Side-chain swaps in a minibinder against SlyA

The target is the transcriptional regulator SlyA from Eubacteriales.

Target sequence: MEEYIIKFATIIKELKRKNRSVISSYKLSPNEIDILVALDMEVYDKAAEIAERFEISKSLVCRSVDSLIKKGYIDTKKDEKDKRITRLILKEDAKPIVKLLKENRNKTTEVILKGIDKDELAIFNKVLDQMKKNLL

Starting binder sequence: MSERQEPLREVALEVVRNPERKEAIIDEYVKANPDLSDDEIEVLTIAHRVAGWPPPIADAIVDEALQ

All structures here are computer models, and every effect on binding is predicted from them rather than measured.

The first round gives the binder valine in place of Thr45 and threonine in place of His48. Thr45 hydrogen-bonds to target Asn31, while His48 bonds to the backbone of target Glu55 and rests against Ile56 and Ser57 beside it. The variant is a poorer predicted binder, so the starting sequence remains the working design. No reliable complex emerges. Losing these polar contacts may be the cause, though neither swap is tested alone.

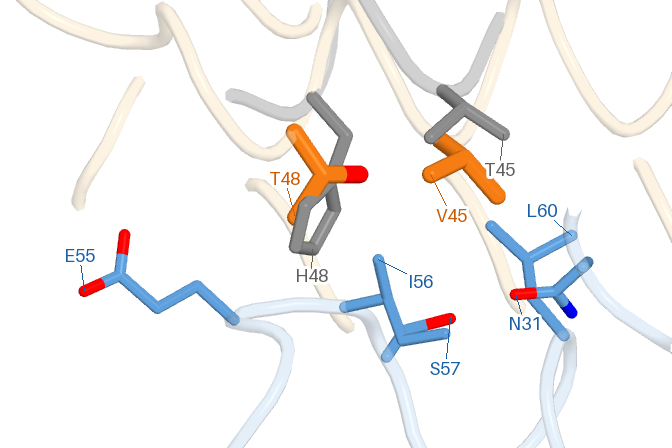
Valine in place of Thr45 and threonine in place of His48, with old side chains gray, new ones orange, and target Asn31, Glu55, Ile56, Ser57 and Leu60 blue. In every panel, a dashed line is a polar contact in that particular model; the discussion ignores those that don't recur across predictions.

Round two puts threonine in place of Ser37, a loop residue with no steady target contact, and glutamine in place of Glu42, which forms a salt bridge with target Lys16. The pair is predicted to be helpful and enters the working design. Thr37 also lacks a steady partner, while Gln42 lies against target Pro30. Elsewhere, binder Asp38 comes near target Glu32, and the binder's second helix loses some packing. A neutral amide may suit the surface around the proline, but the contacts do not clearly explain the gain.

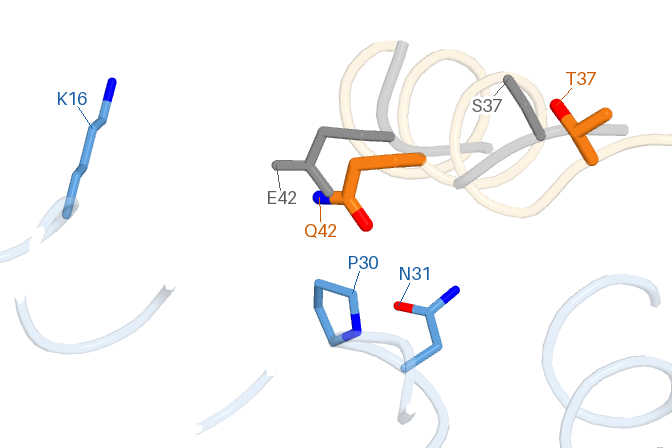
Glutamine in place of Glu42 and threonine in place of Ser37, with target Lys16, Pro30 and Asn31.

Round three tries leucine in place of Asp38, which touches target Ser29 and sits near the like charge of target Glu32. The swap is predicted to be harmful. The binder cannot be placed with confidence, suggesting that this polar site suits aspartate despite the nearby acid.

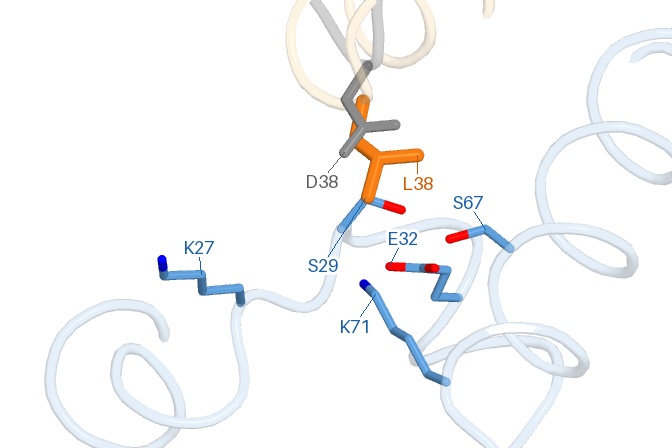
Leucine in place of Asp38, with target Lys27, Ser29, Glu32, Ser67 and Lys71.

Round four introduces proline in place of Glu23, a second-helix residue that leans on target Ser57 and hydrogen-bonds to the backbone of target Lys58. The result is a far poorer predicted binder, with no dependable bound arrangement. Proline cannot make that side-chain bond and may also distort the helix.

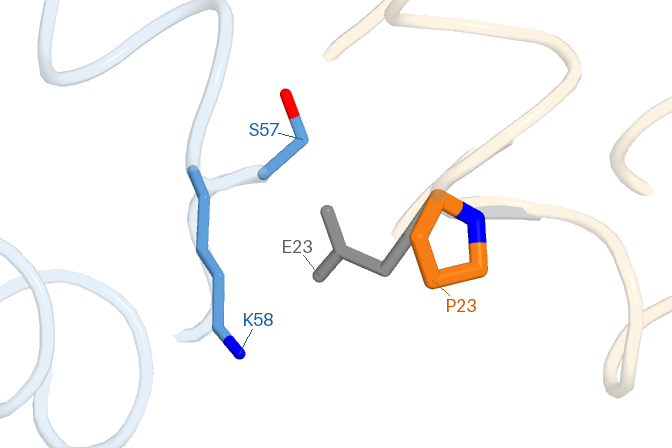
Proline in place of Glu23, overlaid on the earlier design's pose, with target Ser57 and Lys58.

Round five places tyrosine in place of both Glu23, the partner of target Ser57 and Lys58, and Ile41, which contacts target Leu60. Together they are predicted to be very harmful. The binding geometry becomes uncertain, and either large ring could be crowding the interface.

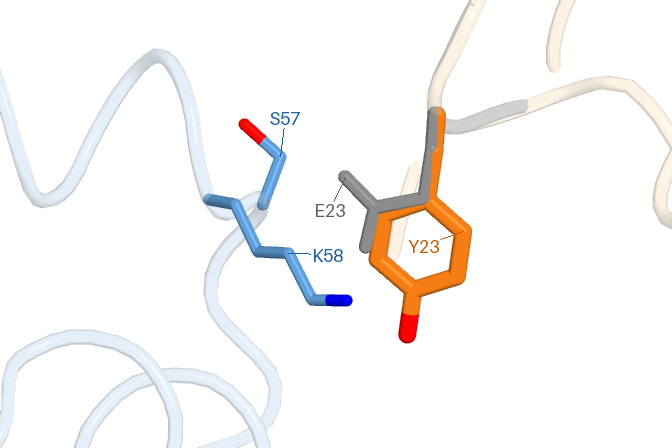
Tyrosine in place of Glu23, overlaid on the earlier design's pose, with target Ser57 and Lys58.

Round six tests arginine in place of Ile26, which nestles against target Ser57 and Leu60. This swap alone makes a much poorer predicted binder. No convincing complex is modelled, probably because a long, charged side chain fits badly where a compact hydrophobic one covers the leucine.

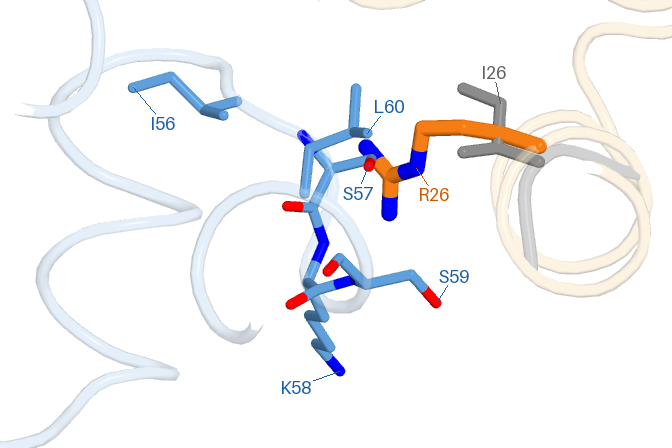
Arginine in place of Ile26, overlaid on the earlier design's pose, with target Ile56 through Leu60.

Round seven combines tyrosine in place of Leu36 with alanine in place of Ile57. Leu36 only grazes target Arg63, while Ile57, in the fourth helix, meets target Leu135 and Leu136 in the working design. The combination is predicted to be harmful and leaves the binder's position unresolved. Lost hydrophobic contact or added bulk in the loop could be responsible.

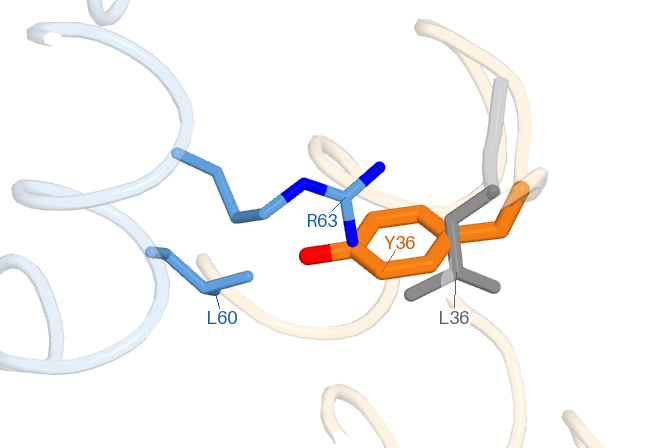
Tyrosine in place of Leu36, overlaid on the earlier design's pose, with target Leu60 and Arg63.

Round eight has valine in place of Ile26, against target Ser57 and Leu60, and glutamine in place of Pro34, whose backbone hydrogen-bonds to target Arg63. This is a poorer predicted binder. Both new residues keep those contacts, but binder His48 leaves target Ile56 and binder Arg49 approaches the like-charged target Lys16. These shifts, or valine's smaller surface, may outweigh a new salt bridge from binder Glu64 to target Lys13.

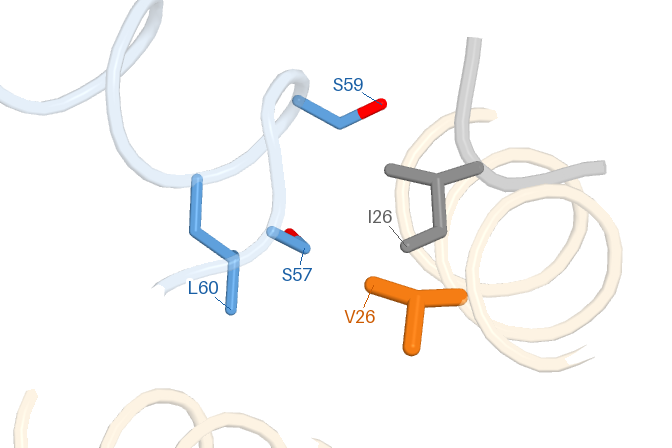
Valine in place of Ile26, with target Ser57, Ser59 and Leu60.

Round nine sets tryptophan in place of Ile26, again facing target Ser57 and Leu60, and glutamine in place of Val30, which touches target Ser59 and Arg63. The swaps are predicted to be strongly harmful, and no trustworthy interface results. Tryptophan may be too large here, although the glutamine could contribute.

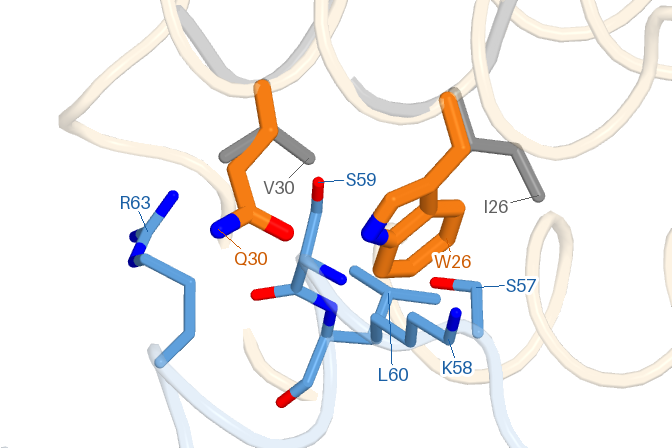
Tryptophan in place of Ile26 and glutamine in place of Val30, overlaid on the earlier design's pose, with target Ser57 through Leu60 and Arg63.

Round ten brings threonine in place of Asp38, beside target Ser29 and Glu32, and lysine in place of Arg49. The arginine forms a salt bridge with target Asp34, bonds to the backbones of target Phe54 and Glu55, and lies against the latter. A poorer predicted binder results. Thr38 still touches target Ser29, but Lys49 retains only the bond to target Phe54, and binder Glu23 shifts its hydrogen bond from target Lys58 to Ser57. Lysine's single amine probably cannot span the partners that arginine's broad guanidinium group reaches.

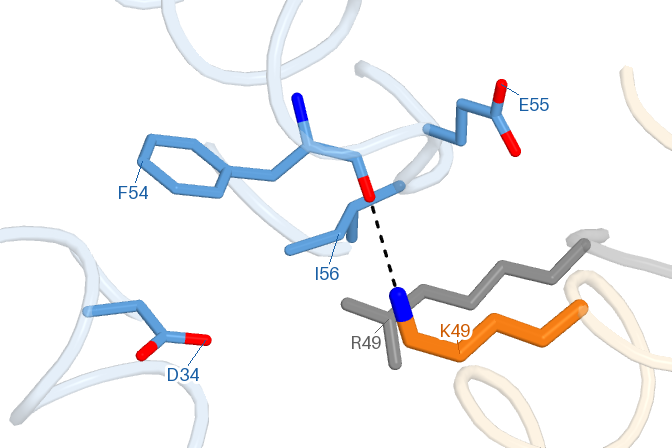
Lysine in place of Arg49, with target Asp34, Phe54, Glu55 and Ile56.

Round eleven uses tryptophan in place of His48, which lies along target Glu55 to Ser57, and glutamate in place of binder Pro55, which has no lasting target contact. The pair is predicted to be harmful. Trp48 still covers target Ile56 and Ser57 but lacks the backbone bond to target Glu55, and the new glutamate finds no partner. Binder Glu23 loses its hold on target Ser57 and Lys58, perhaps displaced by the double ring.

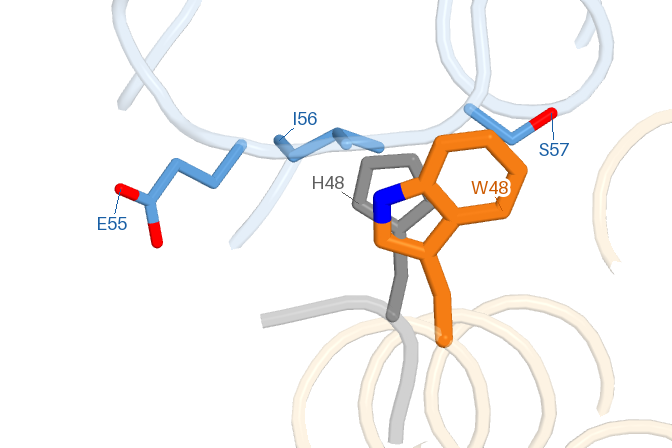
Tryptophan in place of His48, with target Glu55, Ile56 and Ser57.

Round twelve isolates glutamine in place of Val30, the neighbor of target Ser59 and Arg63. It is a poorer predicted binder, though less severely so than the round nine variant, which implicates the tryptophan there. Gln30 stays against target Ser59 and hydrogen-bonds to target Arg63, but binder Asp27 now merely touches that serine instead of bonding to it. This loss and the cost of burying an amide may exceed the gains.

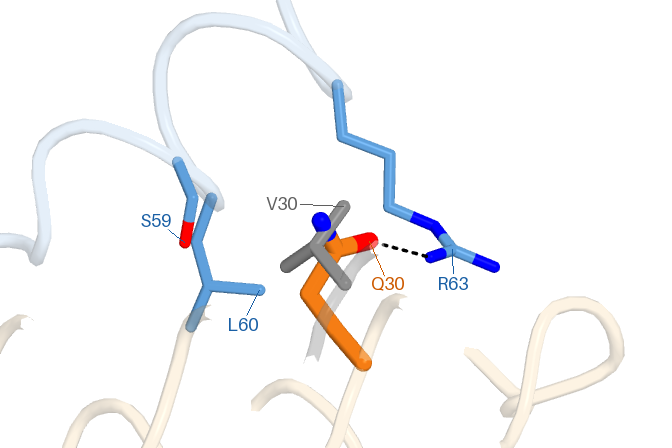
Glutamine in place of Val30, with target Ser59, Leu60 and Arg63.

Round thirteen puts glutamate in place of Asp27, which hydrogen-bonds to target Ser59, and alanine in place of Trp53, which rests on target Leu136. The swaps are predicted to be harmless but offer no clear gain and are not kept. Glu27 only brushes target Ser59, as Ala53 does target Leu135. Added contacts from binder Glu23 to target Ser57 and Lys58 may compensate.

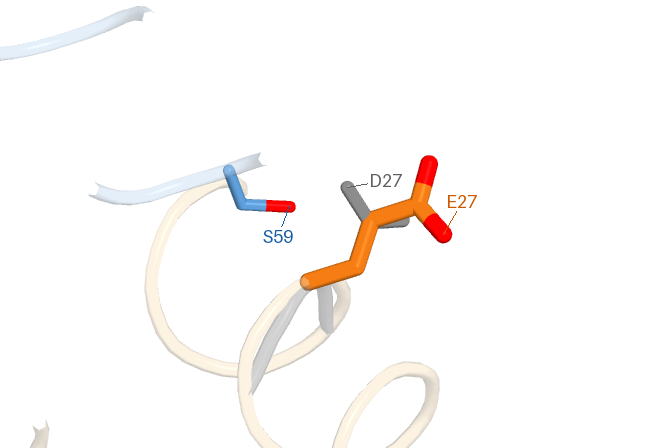
Glutamate in place of Asp27, with target Ser59 and the old binder overlaid on the new pose.

Round fourteen tries arginine in place of Glu6, a loop residue without a steady partner on SlyA. The variant is a better predicted binder and becomes the working design. Arg6 has no steady partner either, so the contacts do not explain the result. An effect on the binder's overall charge or its own fold is possible.

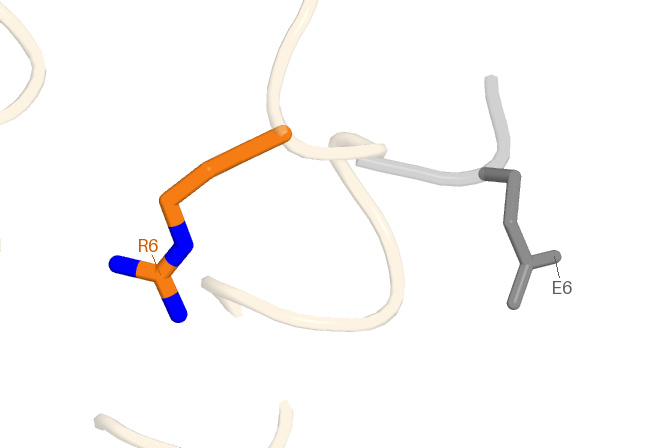
Arginine in place of Glu6, with the old binder overlaid on the new pose and no target residue near enough to draw.

Round fifteen pairs glutamine in place of Glu23 with aspartate in place of Pro34. Glu23 engages target Ser57 and Lys58, and the proline's backbone bonds to target Arg63. These swaps are predicted to be very harmful, and the model settles on no clear complex. Glutamine may accept the backbone hydrogen bond less well, or the loop may suffer without proline's rigidity.

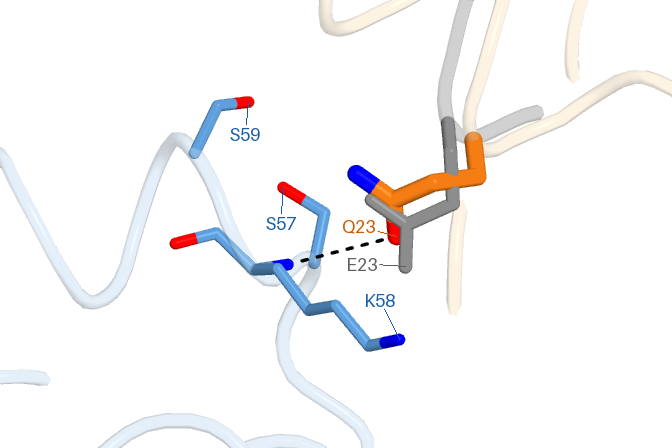
Glutamine in place of Glu23, with target Ser57, Lys58 and Ser59.

Round sixteen places alanine in place of both Asp27, bonded to target Ser59, and Glu28, which has no regular target contact. The outcome is a poorer predicted binder. Ala27 scarcely reaches the serine and Ala28 stays uninvolved. Some packing appears elsewhere, but binder Val30 and Trp53 part from target Arg63 and Leu136, respectively. Since round thirteen tolerates losing the same hydrogen bond, the removed charges or altered packing may matter more.

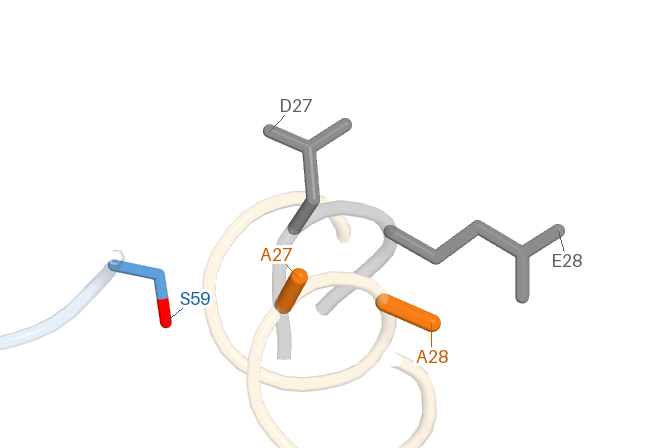
Alanine in place of Asp27 and Glu28, with target Ser59.

Round seventeen introduces alanine in place of Ile41, against target Leu60, and tyrosine in place of His48, which bonds to the backbone of target Glu55 and touches target Ile56 and Ser57. The pair is predicted to be helpful and is carried forward. Tyr48 gives up the bond but lies across all three residues, while Ala41 skims target Asn31, Leu60 and Arg63. Binder Val30 moves onto target Leu60, and target Arg63 exchanges its bond with binder Pro34 for one to the Thr37 backbone and a salt bridge with Asp38. The smaller side chain may let the binder resettle while tyrosine adds surface, but their contributions cannot be separated.

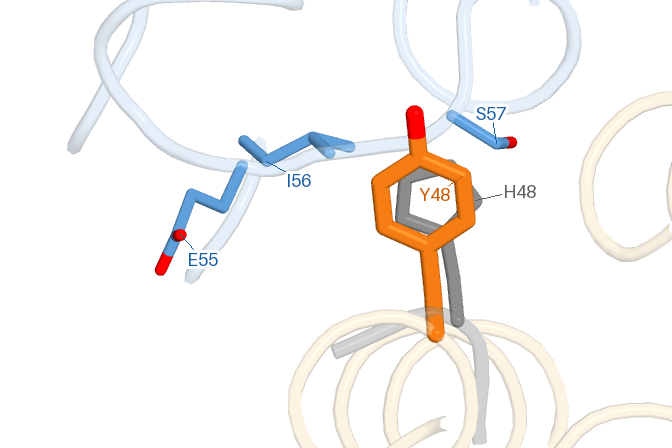
Tyrosine in place of His48, with target Glu55, Ile56 and Ser57.

Round eighteen tests histidine in place of both Ala41, in light contact with target Asn31, Leu60 and Arg63, and Arg49, which holds target Asp34, Phe54 and Glu55. This makes a far poorer predicted binder, with no well-defined placement. Histidine is shorter than arginine and mostly neutral, so it probably cannot sustain that network, and it may also crowd position 41.

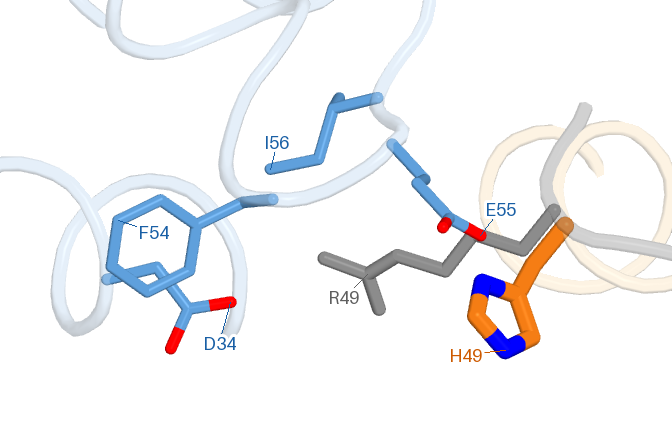
Histidine in place of Arg49, with target Asp34, Phe54, Glu55 and Ile56.

The best design overall comes from round seventeen and carries the new residues Arg6, Thr37, Ala41, Gln42 and Tyr48. It is a far better predicted binder than the starting sequence, and its interface is modelled with confidence.

Final binder sequence: MSERQRPLREVALEVVRNPERKEAIIDEYVKANPDLTDDEAQVLTIAYRVAGWPPPIADAIVDEALQ

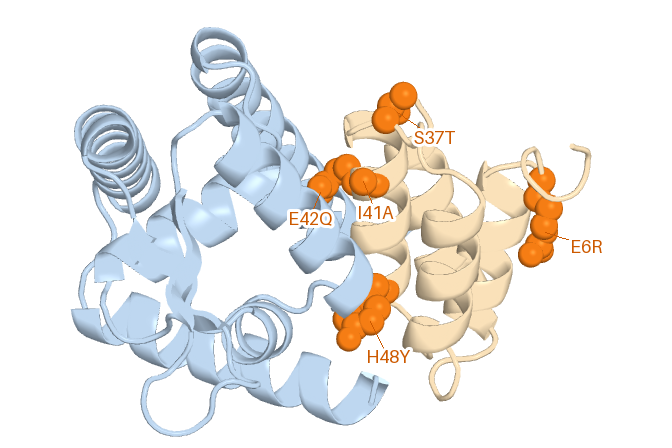
The whole final complex, with the target pale blue, the binder pale orange and side chains that differ from the start as orange spheres.

The predictions favor a binder whose second and third helices grip SlyA from Phe54 to Arg63 and reach its Ser29 to Asp34 patch. On the second helix, they prefer glutamate at 23 for the backbone of target Lys58, with compact hydrophobic residues over target Leu60, namely isoleucine at 26 and valine at 30. Either acid appears acceptable at 27. On the third helix, they favor aspartate at 38 near target Arg63, threonine at 45 for target Asn31, and arginine at 49 for target Asp34 and the nearby backbone. They also favor alanine at 41 together with tyrosine at 48, glutamine at 42 together with threonine at 37, and, outside the interface, arginine at 6. Binder Ile57 adds a hydrophobic contact with target Leu135.

Single swaps argue against proline at 23, arginine at 26, glutamine at 30 and leucine at 38. With less certainty, paired swaps argue against other replacements at 23, rings at 26 or 41, threonine or tryptophan at 48, and shorter substitutes for Arg49.